The target is a hydroxymethylpyrimidine pyrophosphatase-like HAD family hydrolase from Amnibacterium, possibly a single domain of it.

Target sequence: MTMTGPGRTLYVSDLDDTLLGADGELSGTARSTLTRLLAEGTQFTVATARSPLTTRRALGDLPLSLPFVAYSGATAVHPDGAEPLWWEHFDARALKPLVGAALAAGVTPLVFWLDGAEDRISWVRGAETSGVDTFLESRQGDPRLAPVDGWDEVDHDTGFFVSIRGEYPVVRRLSRMIRAISWGTGCSLALAGTRESGVGVLDVTAAGATKGSGVRRLAEDHGFTRIVAFGDGANDLPLFAEADESYATAGASDEVKAAATAVLDDREDAVVHFLAEQAARAEV

Starting minibinder sequence: SLLHEASGLIGFYAYKFIVELEDELQSLAENEGVPKEELDKIASKEADKILEEYRDKIIEMVKKHLKIKDEKLAERVAERAIKLIKKAMLKYLQ

The predicted pose of the binder on its target:
């Protein structure tokens, strides 16, 4: 008899380009398989840069029972709950210089903050740059959108996420400069994009707020002793670092693959098929 | 504190002056043939030249953004901001 289960194992997947297909959707096959695995007791959740709102939309009626990590570790929420388990806010000393540097670079930042219980996305009305315009194209009707006439309308003590979007060389320079102006408070930075694409996206969270730290906290709070993680991008490297086993998608870069325990099969729904194999093994 | 309230200006000018400092050091390397190790040694002095040139502008912006009427207070806040900006400029080059 071969037993491969540690104590309580948590399976955690990145959402975009890992659990979701190329169309940004969970396939019908993956949805039905994962629904069955959840009903059979597989302990599974996601860790994503997406908001709770857009994560719930992507997951739909998938019967998750565990909280998921959103905003790259700035928060975790129950699938059906209104109250976040935590918020990791910027130190107030970090947010203002961050905004100032982006503005000096000619890039209007998107600042995420809490208006009571509601997450808001703010930028200065009329100061939109191309990155803001692109961000807004896919988010018409998003209840978080809260343009302001000045930054004094934002509660700086509740800022938890900043997105800076623009020309890749500018955004890359900003990432280095933000480290220099943090005055020891630090930030967690995730830079996406390439010189080839010409587009850069710099997402900034509080120091120590990463997918990895969020998942570790969930695991400890729920009594999990083992973490198995799935990801595709450099922003999943902190998640892999917290995992006992990690699996890169077949499409991941060589850097990401080298950091993982192994690479998933090159197939549609690779994460869900891996989970199904693990569940079948545990039954033996 | 007033310095905390000035931190947005500090971030703004740190970016501006890092770009200007990089341009000055690049010009010294390309047009004057100054080797890299010499550029590292003089970076602090080049930063001071930039900051001195903009000192009055920074005082003006501190007064405006923090709504300070007392000139001596604005100068003290600006001088502390300039020290933090310089620290950021030099840290960026490291």
């Amino acid at each position: 008899m071969t037993m491969t289960g540690p104590g309580r194992t948590l399976y955690v997947s990145d959402l975009d380009d890992t659990l979701l297909g190329a169309d940004g959707e969970l396939s019908g096959t993956a949805r039905s398989t994962l629904t069955r695995l959840l009903a059979e007791g597989t302990q599974f959740t996601v860790a994503t840069a997406r908001s709770p709102l857009t994560t719930r939309r992507a997951l739909g009626d998938l019967p998750l029972s565990l909280p998921f990590v959103a905003y790259s570790g700035a928060t975790a929420v129950h699938p059906d709950g209104a109250e976040p388990l935590w918020w990791e806010h910027f130190d107030a000393r970090a947010l203002k210089p961050l905004v100032g540097a982006a503005l000096a670079a000619g890039v209007t930042p998107l600042v995420f903050w809490l208006d009571g219980a509601e997450d808001r996305i703010s930028w200065v009305r009329g100061a939109e740059t191309s990155g803001v315009d692109t961000f807004l194209e896919s988010r018409q009707g998003d209840p978080r959108l809260a343009p302001v006439d000045g930054w004094d309308e934002v509660d700086h003590d509740t800022g938890f996420f900043v997105s800076i979007r623009g020309e890749y060389p500018v955004v890359r320079r900003l990432s280095r400069m933000i480290r220099a102006i943090s005055w020891g408070t630090g930030c967690s930075l995730a830079l996406a994009g390439t010189r080839e694409s010409g587009v850069g996206v710099l997402d900034v969270t509080a120091a120590g707020a990463t997918k990895g730290s969020g998942v570790r906290r969930l695991a400890e709070d729920h009594g999990f002793t083992r973490i198995v993680a799935f990801g595709d991008g450099a922003n999943d490297l902190p998640l892999f670092a917290e995992a006992d086993e990690s699996y890169a998608t077949a499409g991941a870069s060589d850097e990401v693959k080298a950091a993982a325990t192994a690479v998933l099969d090159d197939r549609e729904d690779a994460v869900v098929h891996f989970l199904a194999e693990q569940a079948a093994r545990a039954e033996v | 504190s007033l310095l905390h309230e000035a931190s947005g200006l500090i971030g703004f000018y740190a970016y501006k002056f890092i770009v200007e400092l990089e341009d000055e050091l690049q010009s010294l390397a390309e047009n004057e043939g100054v080797p890299k190790e010499e550029l590292d040694k003089i970076a602090s002095k080049e930063a001071d030249k930039i900051l001195e040139e903009y000192r009055d502008k920074i005082i003006e912006m501190v007064k405006k953004h923090l709504k300070i009427k007392d000139e001596k207070l604005a100068e003290r806040v600006a001088e502390r901001a300039i020290k933090l900006i310089k620290k950021a400029m030099l840290k960026y080059l490291q």

All structures and effects on binding described here were predicted by computation, and none was measured in a laboratory.

The first round made the substitution Lys87→Glu in the binder's third helix, where the lysine had no lasting contact with the target. The variant ranked better than the starting design and became the incumbent. The glutamate made no lasting contact either, so the contacts did not explain the gain.

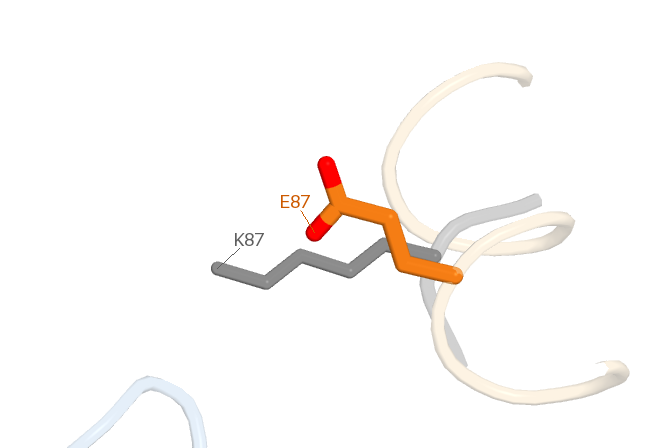
Lys87→Glu, with the old side chain in gray and the new one in orange; target residues are blue in the close-ups, but none lies near enough to be drawn here. The close-ups each come from a single predicted structure, whose polar contacts are dashed; the discussion ignores those that don't recur across predictions.

Round two tested Phe12→Ile in the binder's first helix. The phenylalanine lay against the target's Gly100, Leu103 and Ala104, a stretch of helix where small side chains leave room for a broad ring. The substitution was predicted to destabilize the complex severely, and the variant could not be placed on the target with confidence. Isoleucine is also hydrophobic, but it is shorter and branches next to the backbone, so it probably could not cover this shallow surface as the ring did.

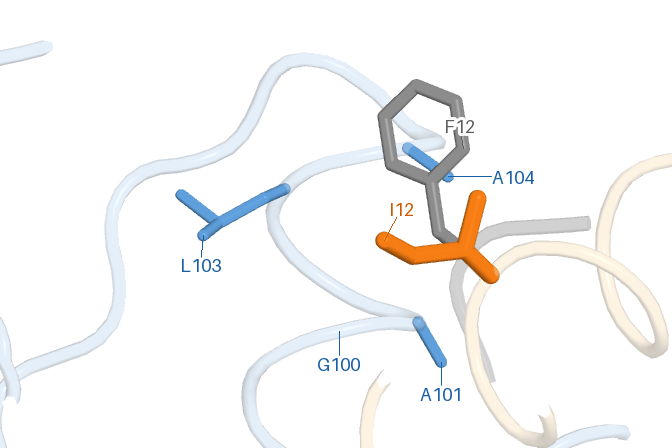
Phe12→Ile beside the target's Gly100, Ala101, Leu103 and Ala104.

In round three the substitution was Ser7→Val, also in the first helix. In the incumbent, this serine rested against the target's Pro97 and against Trp183, a loop residue. Predicted binding was sharply reduced, so the serine stayed. No reliable bound arrangement emerged for the variant. A plausible reading is that the binder's helix passes too close to the target here to accommodate a bulkier, branched side chain.

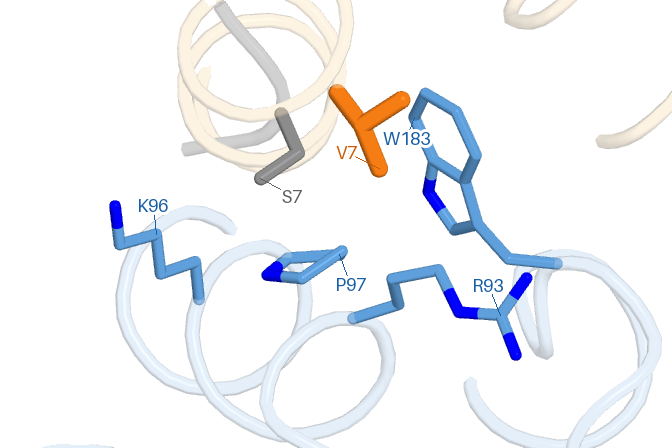
Ser7→Val, with the variant laid onto the earlier design's pose, near the target's Arg93, Lys96, Pro97 and Trp183.

Round four tried Glu22→Gln, farther along the first helix, where the glutamate formed a salt bridge with the target's Arg173. This was expected to reduce affinity and was not kept. The glutamine only grazed Arg173. Elsewhere, the binder's Leu84 gained a backbone hydrogen bond to the target's Trp183, while the binder's Ser7 lost touch with that tryptophan. Because glutamine has nearly the shape of glutamate but no charge, the missing salt bridge was the likeliest cause.

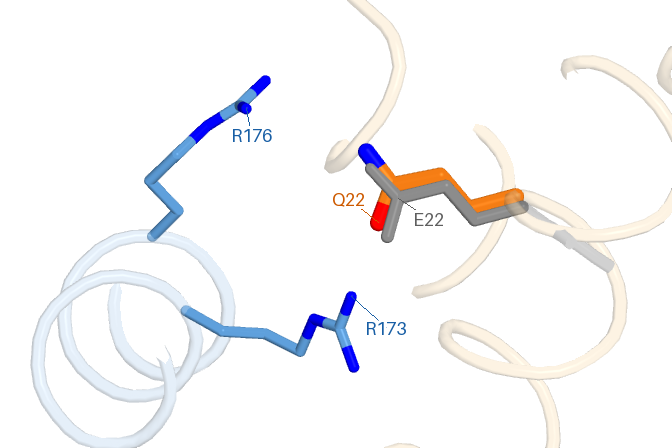
Glu22→Gln with the target's Arg173 and Arg176.

Round five combined Ser7→Gly/Glu46→Val. The binder's Ser7 sat against the target's Pro97 and Trp183, whereas Glu46, in the second helix, had no persistent contact with the target. Together the substitutions were predicted to boost binding, and the variant became the incumbent, carrying both forward along with Glu87. Gly7 lightly brushed the target's Lys96 and Pro97, and Val46 remained out of contact. Removing the side chain at position 7 may have let the helices fit together more easily, which would agree with the poor result for valine there. Neither substitution was tested alone, however, so the gain belonged to the pair.

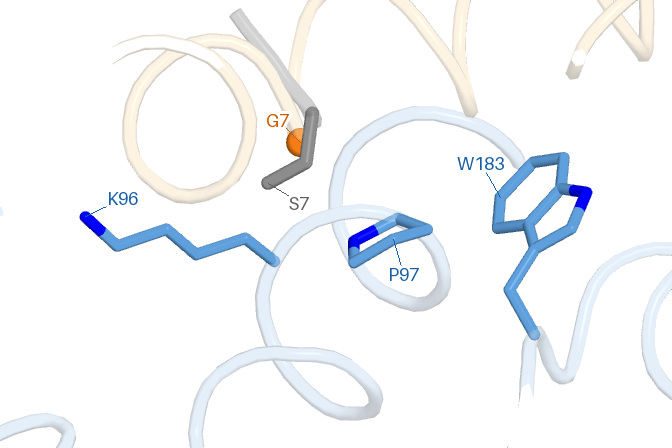
Ser7→Gly near the target's Lys96, Pro97 and Trp183.

The sixth round introduced Ile18→Phe at a first-helix position that leaned on the target's Met177. The variant ranked worse, and the incumbent kept its isoleucine. The ring reached the target's Arg173 and Arg176 as well as Met177. In the binder's third helix, Ala88 picked up the target's Ala180, and Tyr92 met the target's Arg179 but lost Met177. The larger side chain may have nudged Tyr92 off the methionine, giving up a good hydrophobic fit for less useful contacts. Touching more of the target did not in itself make a better design.

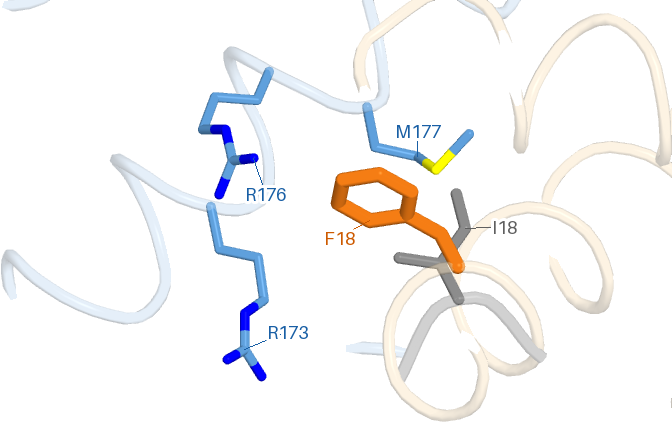
Ile18→Phe among the target's Arg173, Arg176 and Met177.

Round seven paired Gly11→Ile/Tyr92→Leu. Gly11, in the binder's first helix, skimmed the target's Pro97, Gly100 and Ala101, and Tyr92, in the third, lay against the target's Arg176 and Met177. The pair was expected to reduce affinity greatly and was dropped. The modelling found no trustworthy position for this binder. Isoleucine may have crowded a spot where the backbone ran close to the target, and leucine may have been too short to replace the tyrosine ring. Either effect, or both, could have been responsible.

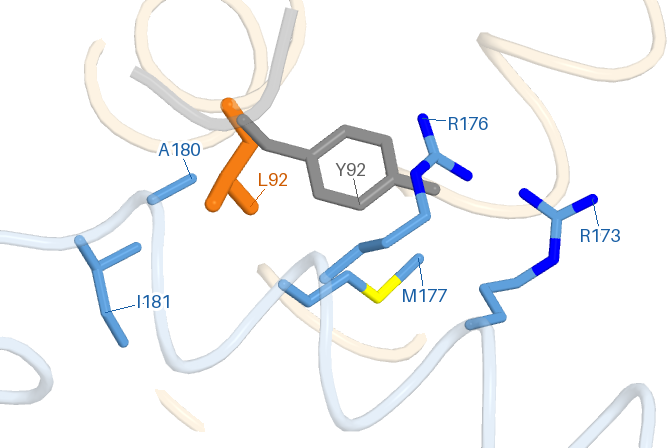
Tyr92→Leu with the target's Arg173, Arg176, Met177, Ala180 and Ile181.

In round eight, Phe12→Met/Lys16→Pro altered neighboring turns of the binder's first helix. Phe12 covered the target's Gly100, Leu103 and Ala104, while Lys16 made only glancing contact with Ala104. This variant ranked far worse than the incumbent, and its placement on the target was left uncertain. Proline lacks the backbone amide hydrogen that a helix needs, so it may well have distorted the binder's main contact helix. Losing the ring could have added to the damage, but the round gave no separate verdict on methionine.

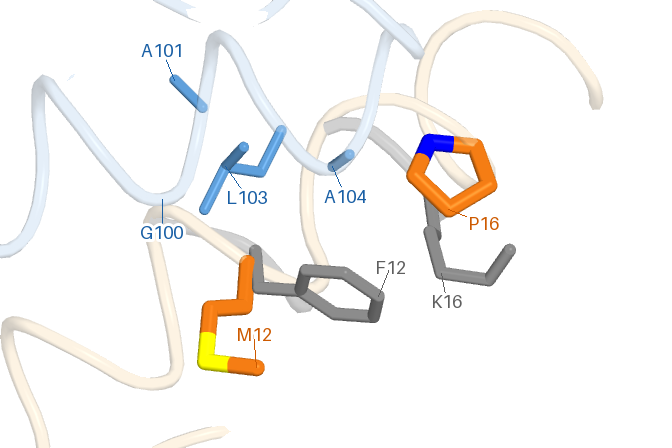
Phe12→Met/Lys16→Pro alongside the target's Gly100, Ala101, Leu103 and Ala104.

Round nine made the substitutions Leu51→Ile/Glu79→Asp, in the binder's second and third helices respectively. Neither original residue kept up any contact with the target. Predicted binding was essentially unchanged, and the incumbent stood. The new residues also stayed clear of the target. Each preserved the chemistry of its predecessor, one hydrophobic and the other acidic, which probably explained the lack of effect.

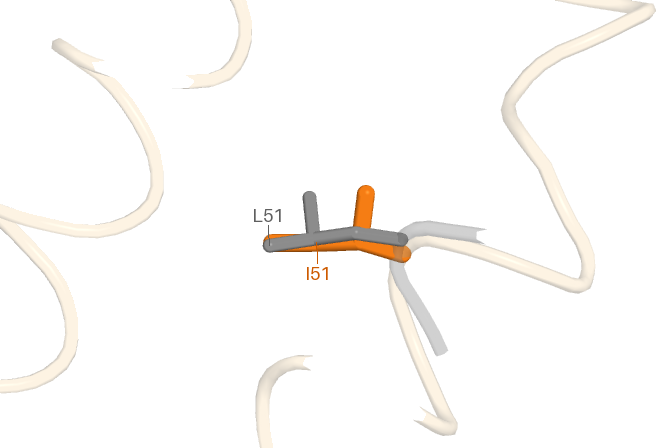
Leu51→Ile, with no target residue close enough to be drawn.

The tenth round, Glu5→Tyr/Glu22→Lys, replaced acidic residues toward opposite ends of the binder's first helix. Glu5 formed a salt bridge with the target's Lys96, and Glu22 formed one with Arg173. The combination was predicted to diminish binding drastically and was discarded. It yielded no dependable model of the complex. Neither new residue could form the original salt bridge, and the lysine would have brought a positive charge toward Arg173. Lost attraction and added repulsion were a reasonable explanation, though the share of each substitution was unknown.

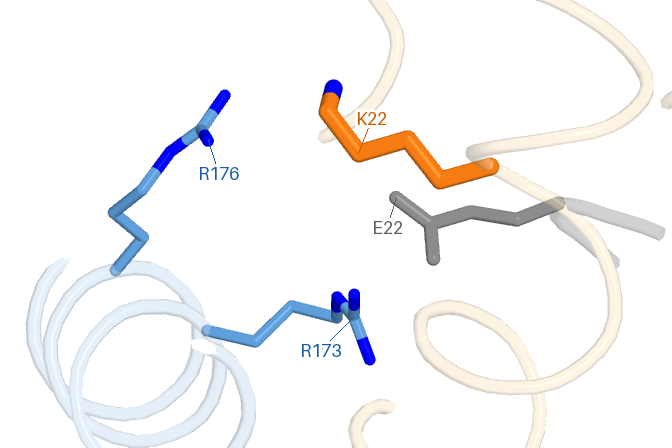
Glu22→Lys with the target's Arg173 and Arg176.

Round eleven tested Glu5→Trp alone, at the position that paired with the target's Lys96. Predicted binding was reduced, and the glutamate was retained. The tryptophan did settle against Lys96, as an aromatic ring can along a lysine side chain, but this apparently did not make up for the salt bridge. The result suggested that the acidic charge was useful at position 5, as it was at position 22.

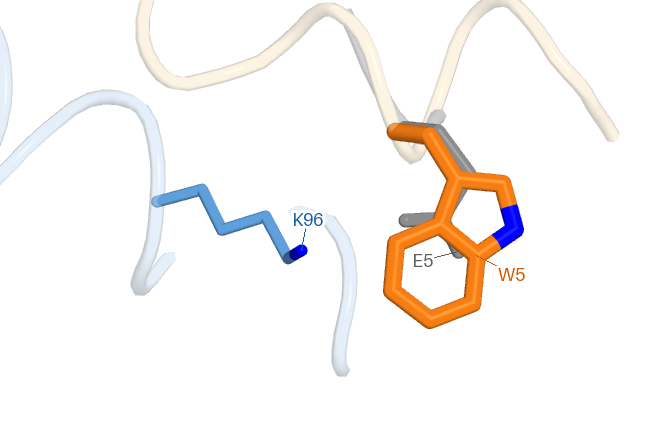
Glu5→Trp next to the target's Lys96.

In round twelve the substitution was Tyr15→Trp, in the middle of the binder's first helix. The tyrosine spanned two target helices, meeting Ala101, Ala104 and Ala105 on one and Arg173, Leu174 and Met177 on the other. The variant ranked about level with the incumbent and did not replace it. Tryptophan engaged the same target residues. This largely nonpolar groove seemed to accept either large aromatic side chain, with no evident reward for the extra bulk.

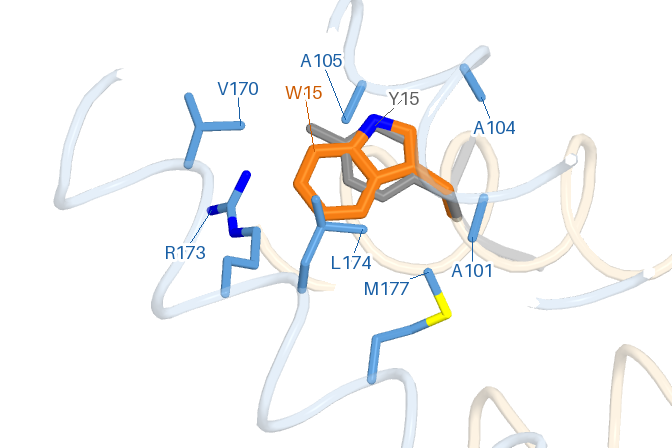
Tyr15→Trp amid the target's Ala101, Ala104, Ala105, Val170, Arg173, Leu174 and Met177.

Round thirteen joined Gly7→Arg/Glu22→Leu. The binder's Gly7 lay just within reach of the target's Lys96 and Pro97, and Glu22 held the salt bridge to Arg173. A large loss of affinity was predicted, so neither substitution was carried forward. The variant had no convincing bound position. Arginine would have put a long, positive side chain into a tight space beside Lys96, and leucine could not pair with the charge of Arg173. Both explanations matched earlier rounds, but they could not be separated here.

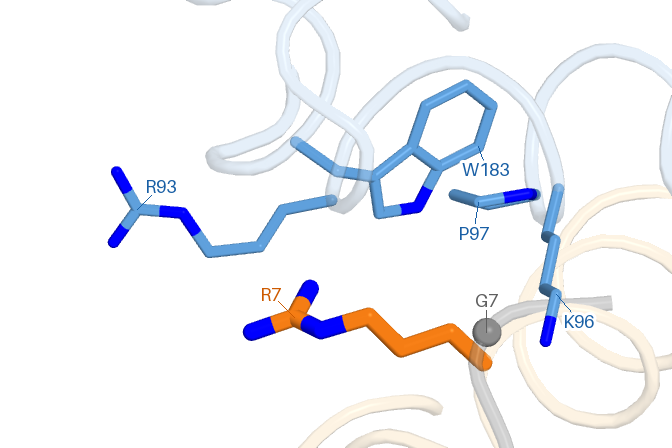
Gly7→Arg near the target's Arg93, Lys96, Pro97 and Trp183.

Round fourteen examined Lys16→Arg/Glu87→Arg. Lys16, in the binder's first helix, just reached the target's Ala104, and Glu87, in the third, had no sustained contact. The pair left predicted binding about where it was, and the incumbent remained. Arg16 touched Ala104 as lightly as the lysine had. Arg87 came to rest on the target's Trp183, and the binder's neighboring Ala88 gained contacts with Ala180 and Trp183, without any net benefit. That a positive residue was tolerated at position 87, at least alongside Arg16, argued against reading the first round as a simple preference for negative charge.

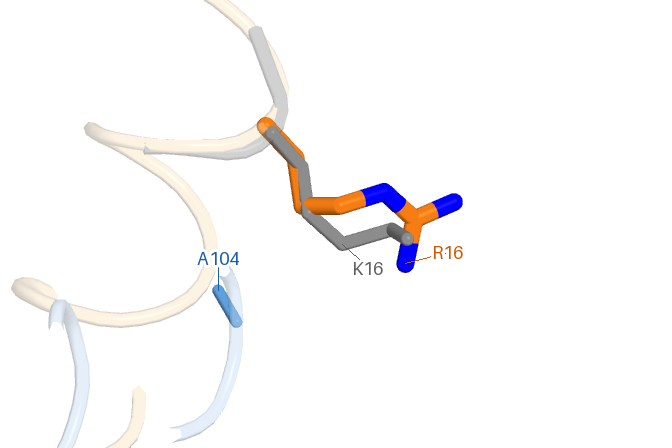
Lys16→Arg beside the target's Ala104.

Round fifteen brought together Phe12→Gln/Glu87→Phe. The binder's Phe12 lay across the target's Gly100, Leu103 and Ala104, while Glu87 stood apart from the target. The pair was predicted to destabilize the complex and was not adopted. Gln12 kept Gly100 and Ala104 but lost Leu103, Phe87 made only faint contact with the target's Ala180, and the binder's Tyr15 lost its contact with Arg173. Poorer coverage of the nonpolar patch was a likely contributor, although the effect of Phe87 was not isolated. This variant suffered less than the one with isoleucine at position 12, hinting that shape mattered there as well as hydrophobicity.

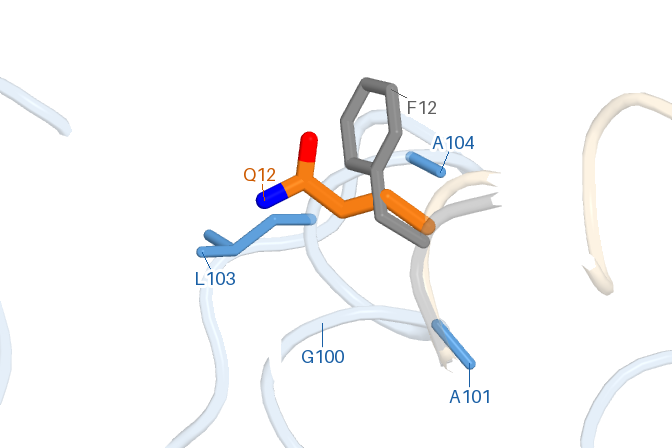
Phe12→Gln with the target's Gly100, Ala101, Leu103 and Ala104.

The best design overall was the incumbent from round five, carrying Ser7→Gly/Glu46→Val/Lys87→Glu. It ranked better than the starting design, and its interface was predicted with confidence.

Final minibinder sequence: SLLHEAGGLIGFYAYKFIVELEDELQSLAENEGVPKEELDKIASKVADKILEEYRDKIIEMVKKHLKIKDEKLAERVAERAIKLIKEAMLKYLQ

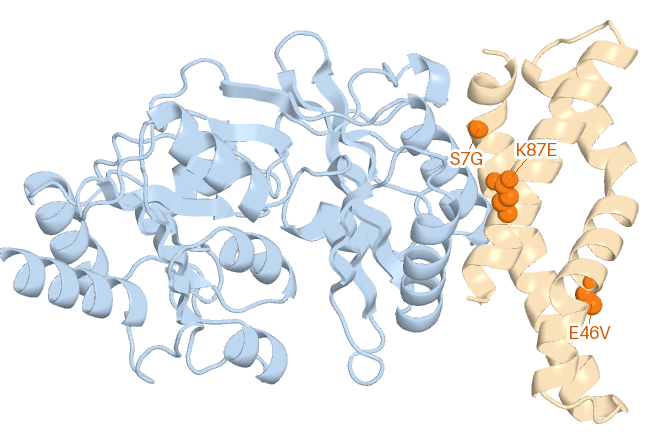
The whole final complex, with the target in pale blue, the binder in pale orange and the side chains that differ from the start as orange spheres.

On this target, the predictions favored a binder whose first helix presented aromatic rings in the middle and an acidic residue toward each end. Phe12 suited the shallow patch formed by the target's Gly100, Leu103 and Ala104, and no variant that replaced it did as well. Position 15 took tyrosine or tryptophan in the groove running from the target's Ala101, Ala104 and Ala105 to Arg173, Leu174 and Met177. Glu5 and Glu22 paired with the target's Lys96 and Arg173, and a neutral replacement at either was predicted to reduce affinity. Position 7 did best with little or no side chain, and position 18 preferred isoleucine to phenylalanine against Met177.

The binder's third helix supported this face, with Tyr92 on the target's Arg176 and Met177, Ala88 on Ile181 and Lys91 on Ala180. In the first helix, His4 met the target's Ala92, Arg93 and Lys96, Ile10 met Trp183, and Val19 met Arg173. Of these supporting residues only Tyr92 was varied, and only together with Gly11, so their requirements remained open.

The predictions weighed against bulk at positions 7 and 18, loss of the ring at 12 and loss of either salt bridge. On the weaker evidence of paired substitutions, they also discouraged enlarging Gly11, shortening Tyr92, placing proline in the first helix and setting a positive charge opposite Lys96 or Arg173. They favored keeping the close fit and the charge pairs over adding contacts with larger side chains.